# Tuning a nanobody against an Asp23 family protein

The target is an Asp23 family protein from Pseudonocardiales, annotated with a cell envelope-related function. The binder is a 125-residue nanobody.

Target sequence: MGAADRDPADGADPTEFAEVVARAVTEHPAVARLDGGPHGVIATHLPGRRVVGVRALERGEPVEVGVVLRWGHSLPRVADELRERVRAVAGHVPVDVTITGVTAPTEETDGSGHPS

Starting nanobody: DVQLVESGGGLVNPGGSLRLSCAASGRTLSTYSTGWFRQAPGKEREFVVAITPNEIIVDAVSLEGRFTISRDNAKNTVYLQINSLRPEDTAVYYCASGGRAPLPDLVREDFYDYWGQGTLVTVSS

Predicted structure:
Amino acid sequence: MGAADRDPADGADPTEFAEVVARAVTEHPAVARLDGGPHGVIATHLPGRRVVGVRALERGEPVEVGVVLRWGHSLPRVADELRERVRAVAGHVPVDVTITGVTAPTEETDGSGHPS
Amino acid sequence: DVQLVESGGGLVNPGGSLRLSCAASGRTLSTYSTGWFRQAPGKEREFVVAITPNEIIVDAVSLEGRFTISRDNAKNTVYLQINSLRPEDTAVYYCASGGRAPLPDLVREDFYDYWGQGTLVTVSS
Repeated sequence: MGAADRDPADGADPTEFAEVVARAVTEHPAVARLDGGPHGVIATHLPGRRVVGVRALERGEPVEVGVVLRWGHSLPRVADELRERVRAVAGHVPVDVTITGVTAPTEETDGSGHPS
Repeated sequence: DVQLVESGGGLVNPGGSLRLSCAASGRTLSTYSTGWFRQAPGKEREFVVAITPNEIIVDAVSLEGRFTISRDNAKNTVYLQINSLRPEDTAVYYCASGGRAPLPDLVREDFYDYWGQGTLVTVSS
């Protein structure tokens, strides 16, 4: 679901596909946020902008996602669940999940940005 | 009515870091998109980075990932973390809030309904 009243276009447009993948990832309850990694390389590069934390230019091609996970979850299990979610929207393609960090318990409980 | 107040600007050495804040009243930022723009002396205002309510982030390619956005829903505040500062990052930085839109619209100034007054960042040469 996009944040605006406008209908998001289906994934034929590279921006729209990357948005669909990003949404599938951020809806997982263990995901605290998307993250482009230490060098910001996990992104969809579009003219003049990037969608951060998702490399998903075209359906049928490999997808890469970078995430920070909430503490208290099995990392291998969450990674498998994320791959399943991404494949549900991207098709039967390789999906690389990079876990760039895990939140601290106090970070999740003190209301600092993006506790979800 | 909606007000956005930026803070955190100042003078910093090249290679340094700064965190800017954008505190909002009259609008719950977690349900709207928030963007950061900047205007260097003599230049047009340009897009830096934005975050959607569902936490999708879009940034400008030219900034090489040096600008990171985050949102603190409890404080109704959005932050801009600026790393590896360069003299060309000297600008007035503006926070802006807009409604629901597809990701391509996040880079456009006319998407945003409300703007802060800006905070000046000066990177010494």

The site combines a helix carrying E19 and A22, a strand running through R49, R50 and V52, and nearby loops. The nanobody's CDR2 lies along that strand and touches the helix, while its CDR3 reaches the target's T15, E19 and R49. Numbering is sequential along each chain, with no antibody scheme.

Every structure and binding outcome here comes from computation, with no experimental measurement behind it. Each design makes one change to the parent, the best nanobody so far.

## D59I

How does predicted affinity respond to D59I? It falls, so the parent stays.

In CDR2, D59 forms a salt bridge and a backbone hydrogen bond with the target's R50, and rests against R50 and V52. Isoleucine has no charge to offer the arginine, which may be why no reliable pose emerges.

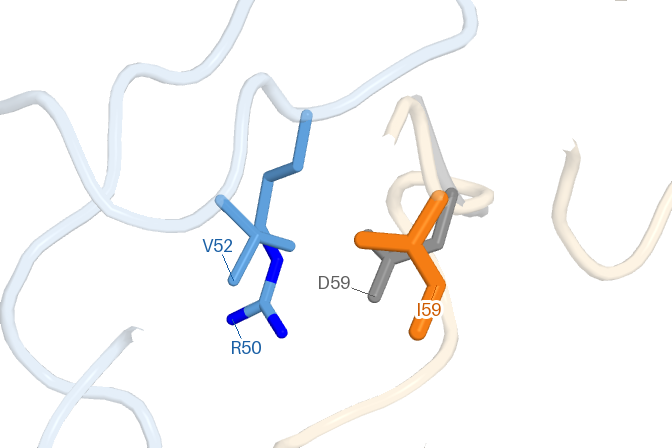
D59I beside the target's R50 and V52, with the old side chain gray, the new one orange and target residues blue. Each close-up shows one of several predicted models, with close polar atoms joined by dashes; a bond that most other predictions lack is treated as absent in the text.

## R100W

Does R100W weaken binding? Yes, the prediction says it does.

R100, in CDR3, has no steady hold on the target, yet tryptophan leaves the placement uncertain. The contacts don't explain this, and the change is dropped.

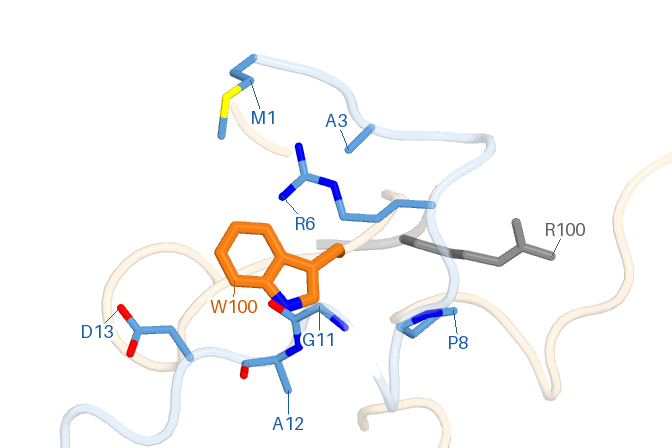
R100W with target residues including R6, P8 and D13.

## D59N

Does D59N make a better or a worse binder? A worse one, as modelled.

Asparagine is nearly the shape of aspartate but is neutral, and the design has no dependable pose. That points to the charge pairing with the target's R50 as important, and aspartate stays.

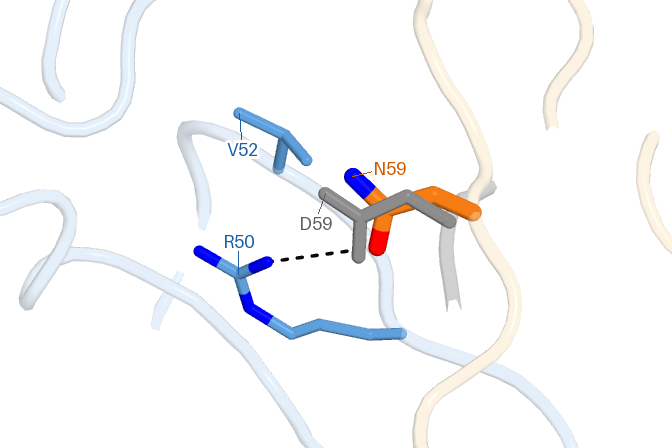
D59N beside the target's R50 and V52.

## I56L

Is I56L harmful or helpful? Harmful, going by the prediction.

I56, in CDR2, sits against E19 and A22 on the target's helix. Leucine is just as greasy but branches farther from the backbone, and it gives no convincing pose. Shape seems to matter here, so isoleucine remains.

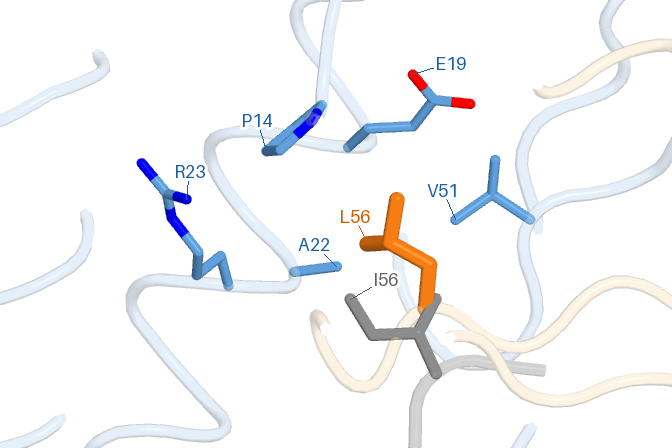
I56L with target residues including E19, A22 and R23.

## I57V

Is the I57V variant a stronger binder? No, it is predicted to bind about as well.

The pose shifts, but valine keeps this CDR2 residue's backbone hydrogen bond and packing with the target's V52. Isoleucine's extra carbon looks dispensable, though a tie leaves the parent in place.

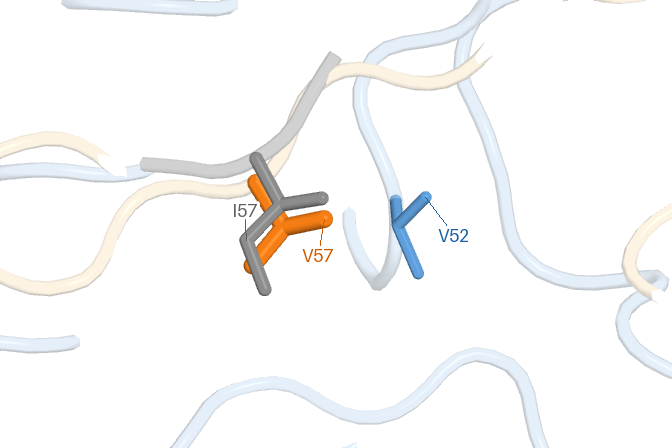
I57V beside the target's V52.

## D59L

What does D59L do to predicted affinity? It lowers it, and the change is discarded.

Leucine branches at the same point as aspartate but cannot form a salt bridge with the target's R50. No trustworthy pose results, suggesting that a similar outline is not enough.

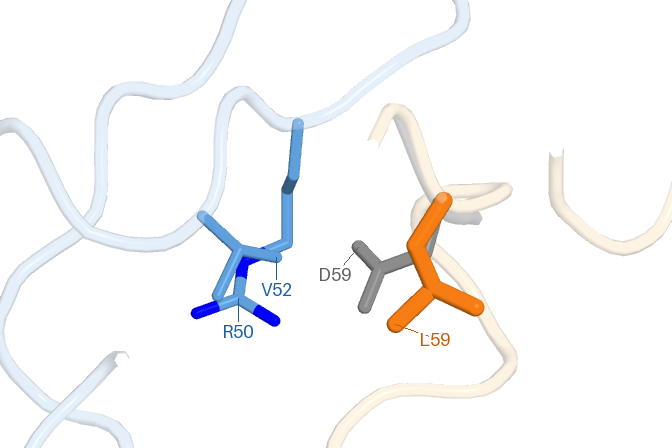
D59L beside the target's R50 and V52.

## D105E

Does D105E weaken binding? No, computed binding looks about the same.

This CDR3 change lengthens the side chain and keeps its charge. The pose moves, but neither residue touches the target consistently, which fits the neutral result. The parent is kept.

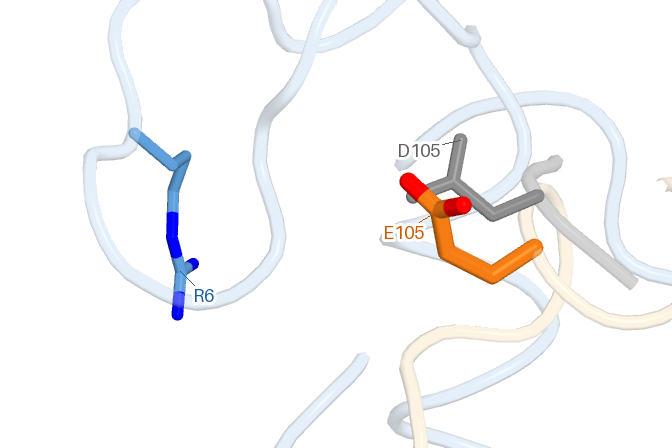
D105E with the target's R6.

## P102V

Is the binder better or worse with P102V? It is predicted to be worse.

P102 makes no lasting target contact, yet the valine design cannot be placed with confidence. Proline restricts the backbone, so it may hold CDR3 in a useful shape. It stays.

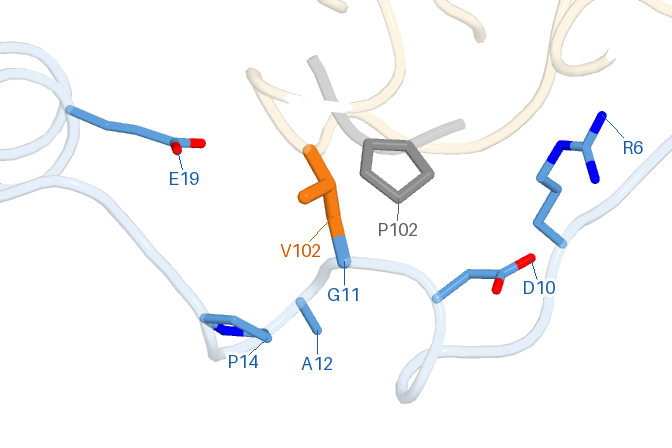
P102V with target residues including D10, P14 and E19.

## I56Q

Does I56Q help or harm? It appears to harm predicted binding.

Glutamine puts a flexible, polar side chain where isoleucine meets the target's E19 and A22. It could in principle hydrogen bond to the glutamate, but no clear pose forms. The spot probably favors isoleucine's compact, nonpolar shape, and the parent stands.

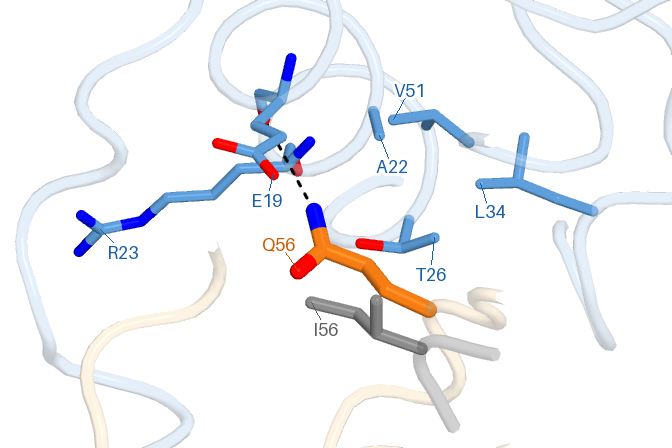
I56Q with target residues including E19, A22 and T26.

## I56P

Does I56P give a stronger binder? No, the model expects a weaker one.

Proline reaches less far than isoleucine and constrains the backbone. Either could spoil the fit against the target's E19 and A22, but without a reliable pose the cause is uncertain. The change is set aside.

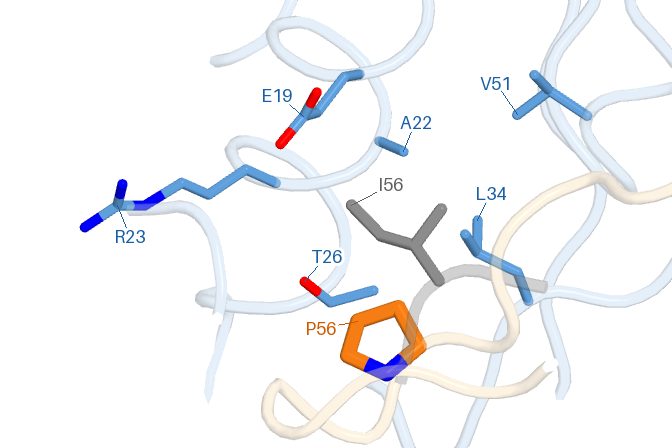
I56P laid onto the parent's pose, with target residues including E19, A22 and T26.

## P104I

How does predicted affinity change with P104I? It holds steady.

In CDR3, P104 leans on the target's T15 and R49. Isoleucine keeps only T15, while in the shifted pose the nanobody's V61 gains a backbone hydrogen bond to the target's G48. Loss and gain may cancel, and the parent is unchanged.

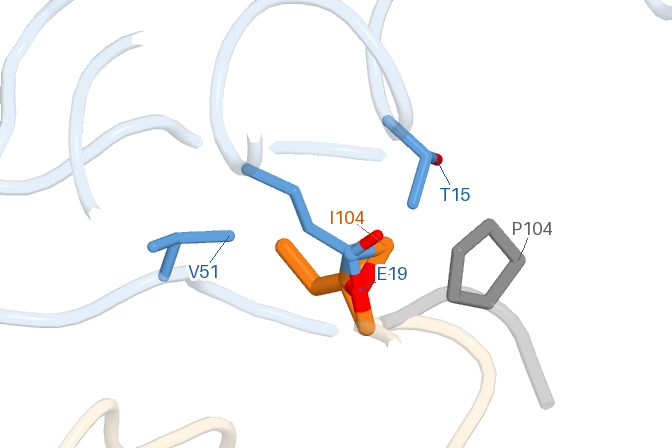
P104I with the target's T15, E19 and V51, the old binder laid onto the new pose.

## D59Q

Does D59Q weaken binding? Yes, according to the model.

Glutamine is longer than aspartate and can hydrogen bond, but it is uncharged, and the pose becomes uncertain. Polarity alone apparently cannot replace the salt bridge to the target's R50, so D59 remains.

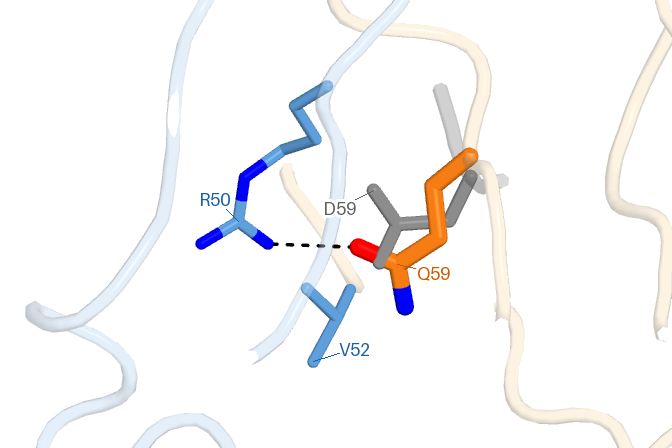
D59Q beside the target's R50 and V52.

## I57T

Does I57T leave the binder better or worse? Worse, in the prediction, and it is not kept.

Threonine resembles the tolerated valine, with a hydroxyl in place of a methyl, yet it yields no dependable pose. The comparison suggests that the side chain against the target's V52 needs to be nonpolar.

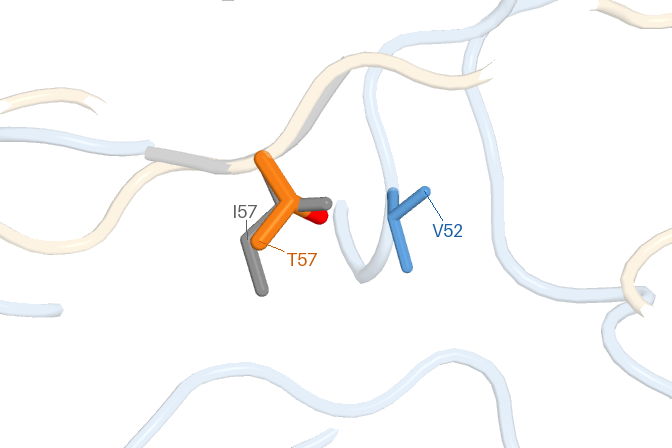
I57T laid onto the parent's pose, beside the target's V52.

## D59V

Is D59V harmful or helpful? Harmful to predicted binding, it seems.

Valine might suit the target's V52, but it offers R50 no counter-charge. Like the other neutral replacements, it gives no convincing pose and is dropped.

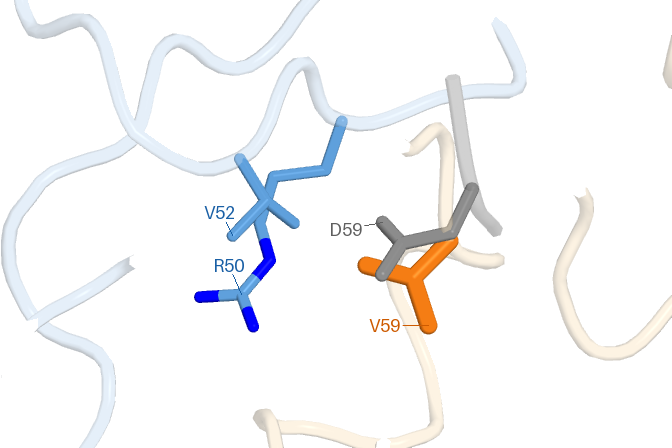
D59V beside the target's R50 and V52.

## P102L

Is the P102L variant a stronger binder? No, it is computed to be weaker.

As with valine, the placement becomes unreliable even though proline has no steady target contact to lose. Both results fit a role in shaping CDR3, without proving it. Proline is retained.

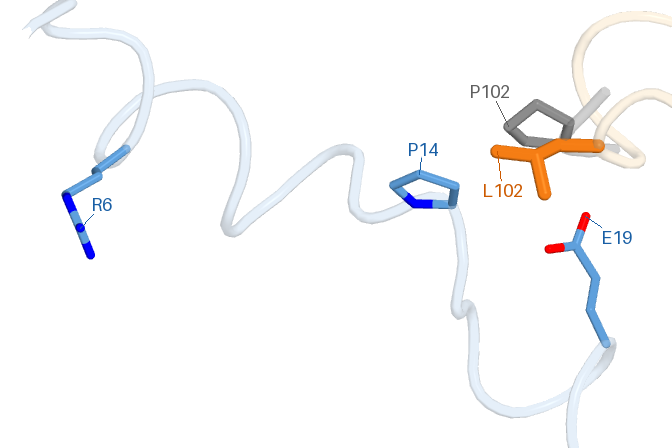
P102L with the target's R6, P14 and E19.

## P104R

What happens to predicted affinity with P104R? It rises sharply, and this design becomes the parent.

The pose shifts, and proline's packing against the target's T15 and R49 gives way to a salt bridge with D13, in an acidic target loop. Isoleucine here only tied, so the gain probably comes from arginine's charge and reach rather than from removing proline.

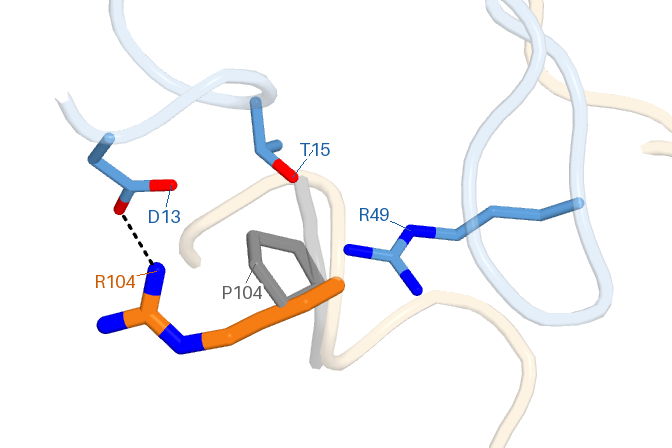
P104R with the target's D13, T15 and R49.

## E55G

Does E55G weaken binding? No, predicted binding is much stronger, and the new parent carries both P104R and E55G.

E55, in CDR2, only grazes the target's T26, A32 and L34. Glycine instead makes a backbone hydrogen bond with L34. Losing the side chain and gaining flexibility may let the loop settle against this strand.

As the pose shifts, the nanobody's I51, N54 and I56 pick up packing with the target's R33, D10 and T26, respectively. Its N54 loses a backbone hydrogen bond to T26, and its V107 leaves R49.

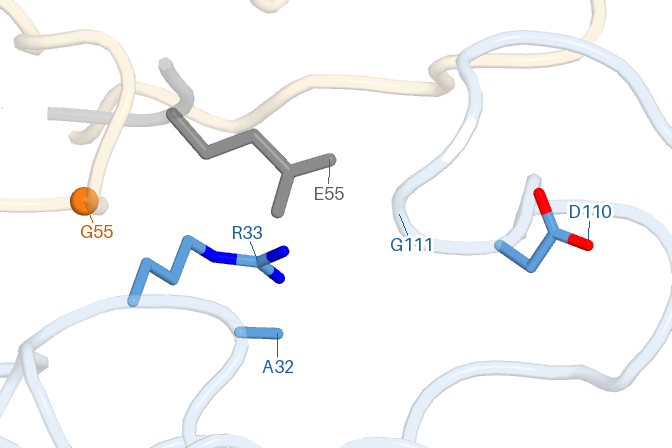
E55G with target residues including A32 and R33.

## D59E

Does D59E make this new parent a better or a worse binder? A much worse one, by prediction, so aspartate stays.

Glutamate keeps the salt bridge and backbone hydrogen bond with the target's R50, along with the V52 contact, but no longer packs against R50. In the shifted pose, the nanobody's V61 gains contact with the target's G48, while its N54 loses D10. The extra carbon may push CDR2 out of its preferred position, so charge alone seems insufficient.

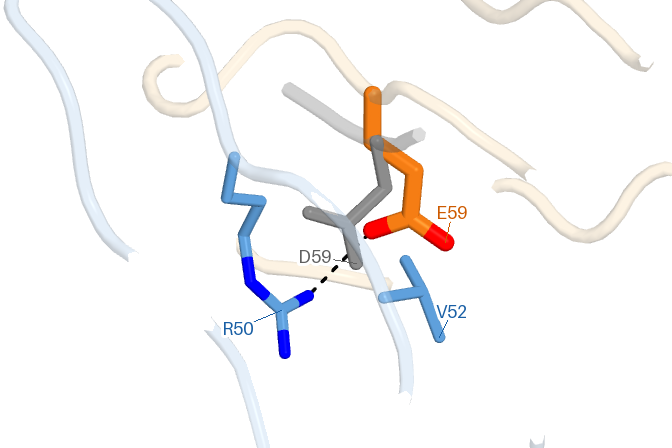
D59E beside the target's R50 and V52.

## The final design

The best design carries E55G and P104R. It has a confidently modelled interface and is predicted to bind far better than the starting nanobody.

Final nanobody: DVQLVESGGGLVNPGGSLRLSCAASGRTLSTYSTGWFRQAPGKEREFVVAITPNGIIVDAVSLEGRFTISRDNAKNTVYLQINSLRPEDTAVYYCASGGRAPLRDLVREDFYDYWGQGTLVTVSS

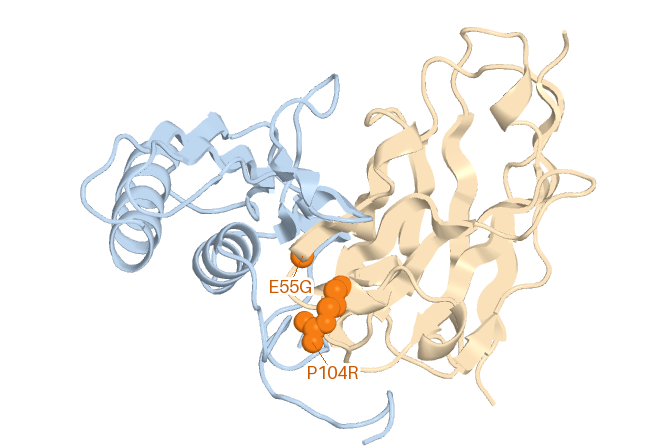
The whole final complex, with the target pale blue, the nanobody pale orange and the changed side chains as orange spheres.

## What this target wants

The predictions favor an interface built on CDR2, with backbone hydrogen bonds from the nanobody's G55, I57 and D59 to the target's L34, V52 and R50. Position 55 does better as glycine than as glutamate. Position 56 prefers isoleucine, which finally rests on the target's A22 and T26. Position 57 wants a nonpolar, branched side chain, either isoleucine or valine. Position 59 appears to need both the charge and the short length of aspartate.

In CDR3, the predictions favor arginine at 104. Its salt bridge to the target's D13 appears when it is introduced but is not among the final design's steady contacts, so its lasting role is less certain. They also favor keeping P102, as well as R100, which ends up against the target's D7 and P8.

The changes to avoid are neutral or longer side chains at 59, leucine, glutamine or proline at 56, threonine at 57, tryptophan at 100, and valine or leucine at 102. Even a residue with no steady target contact can matter to predicted binding.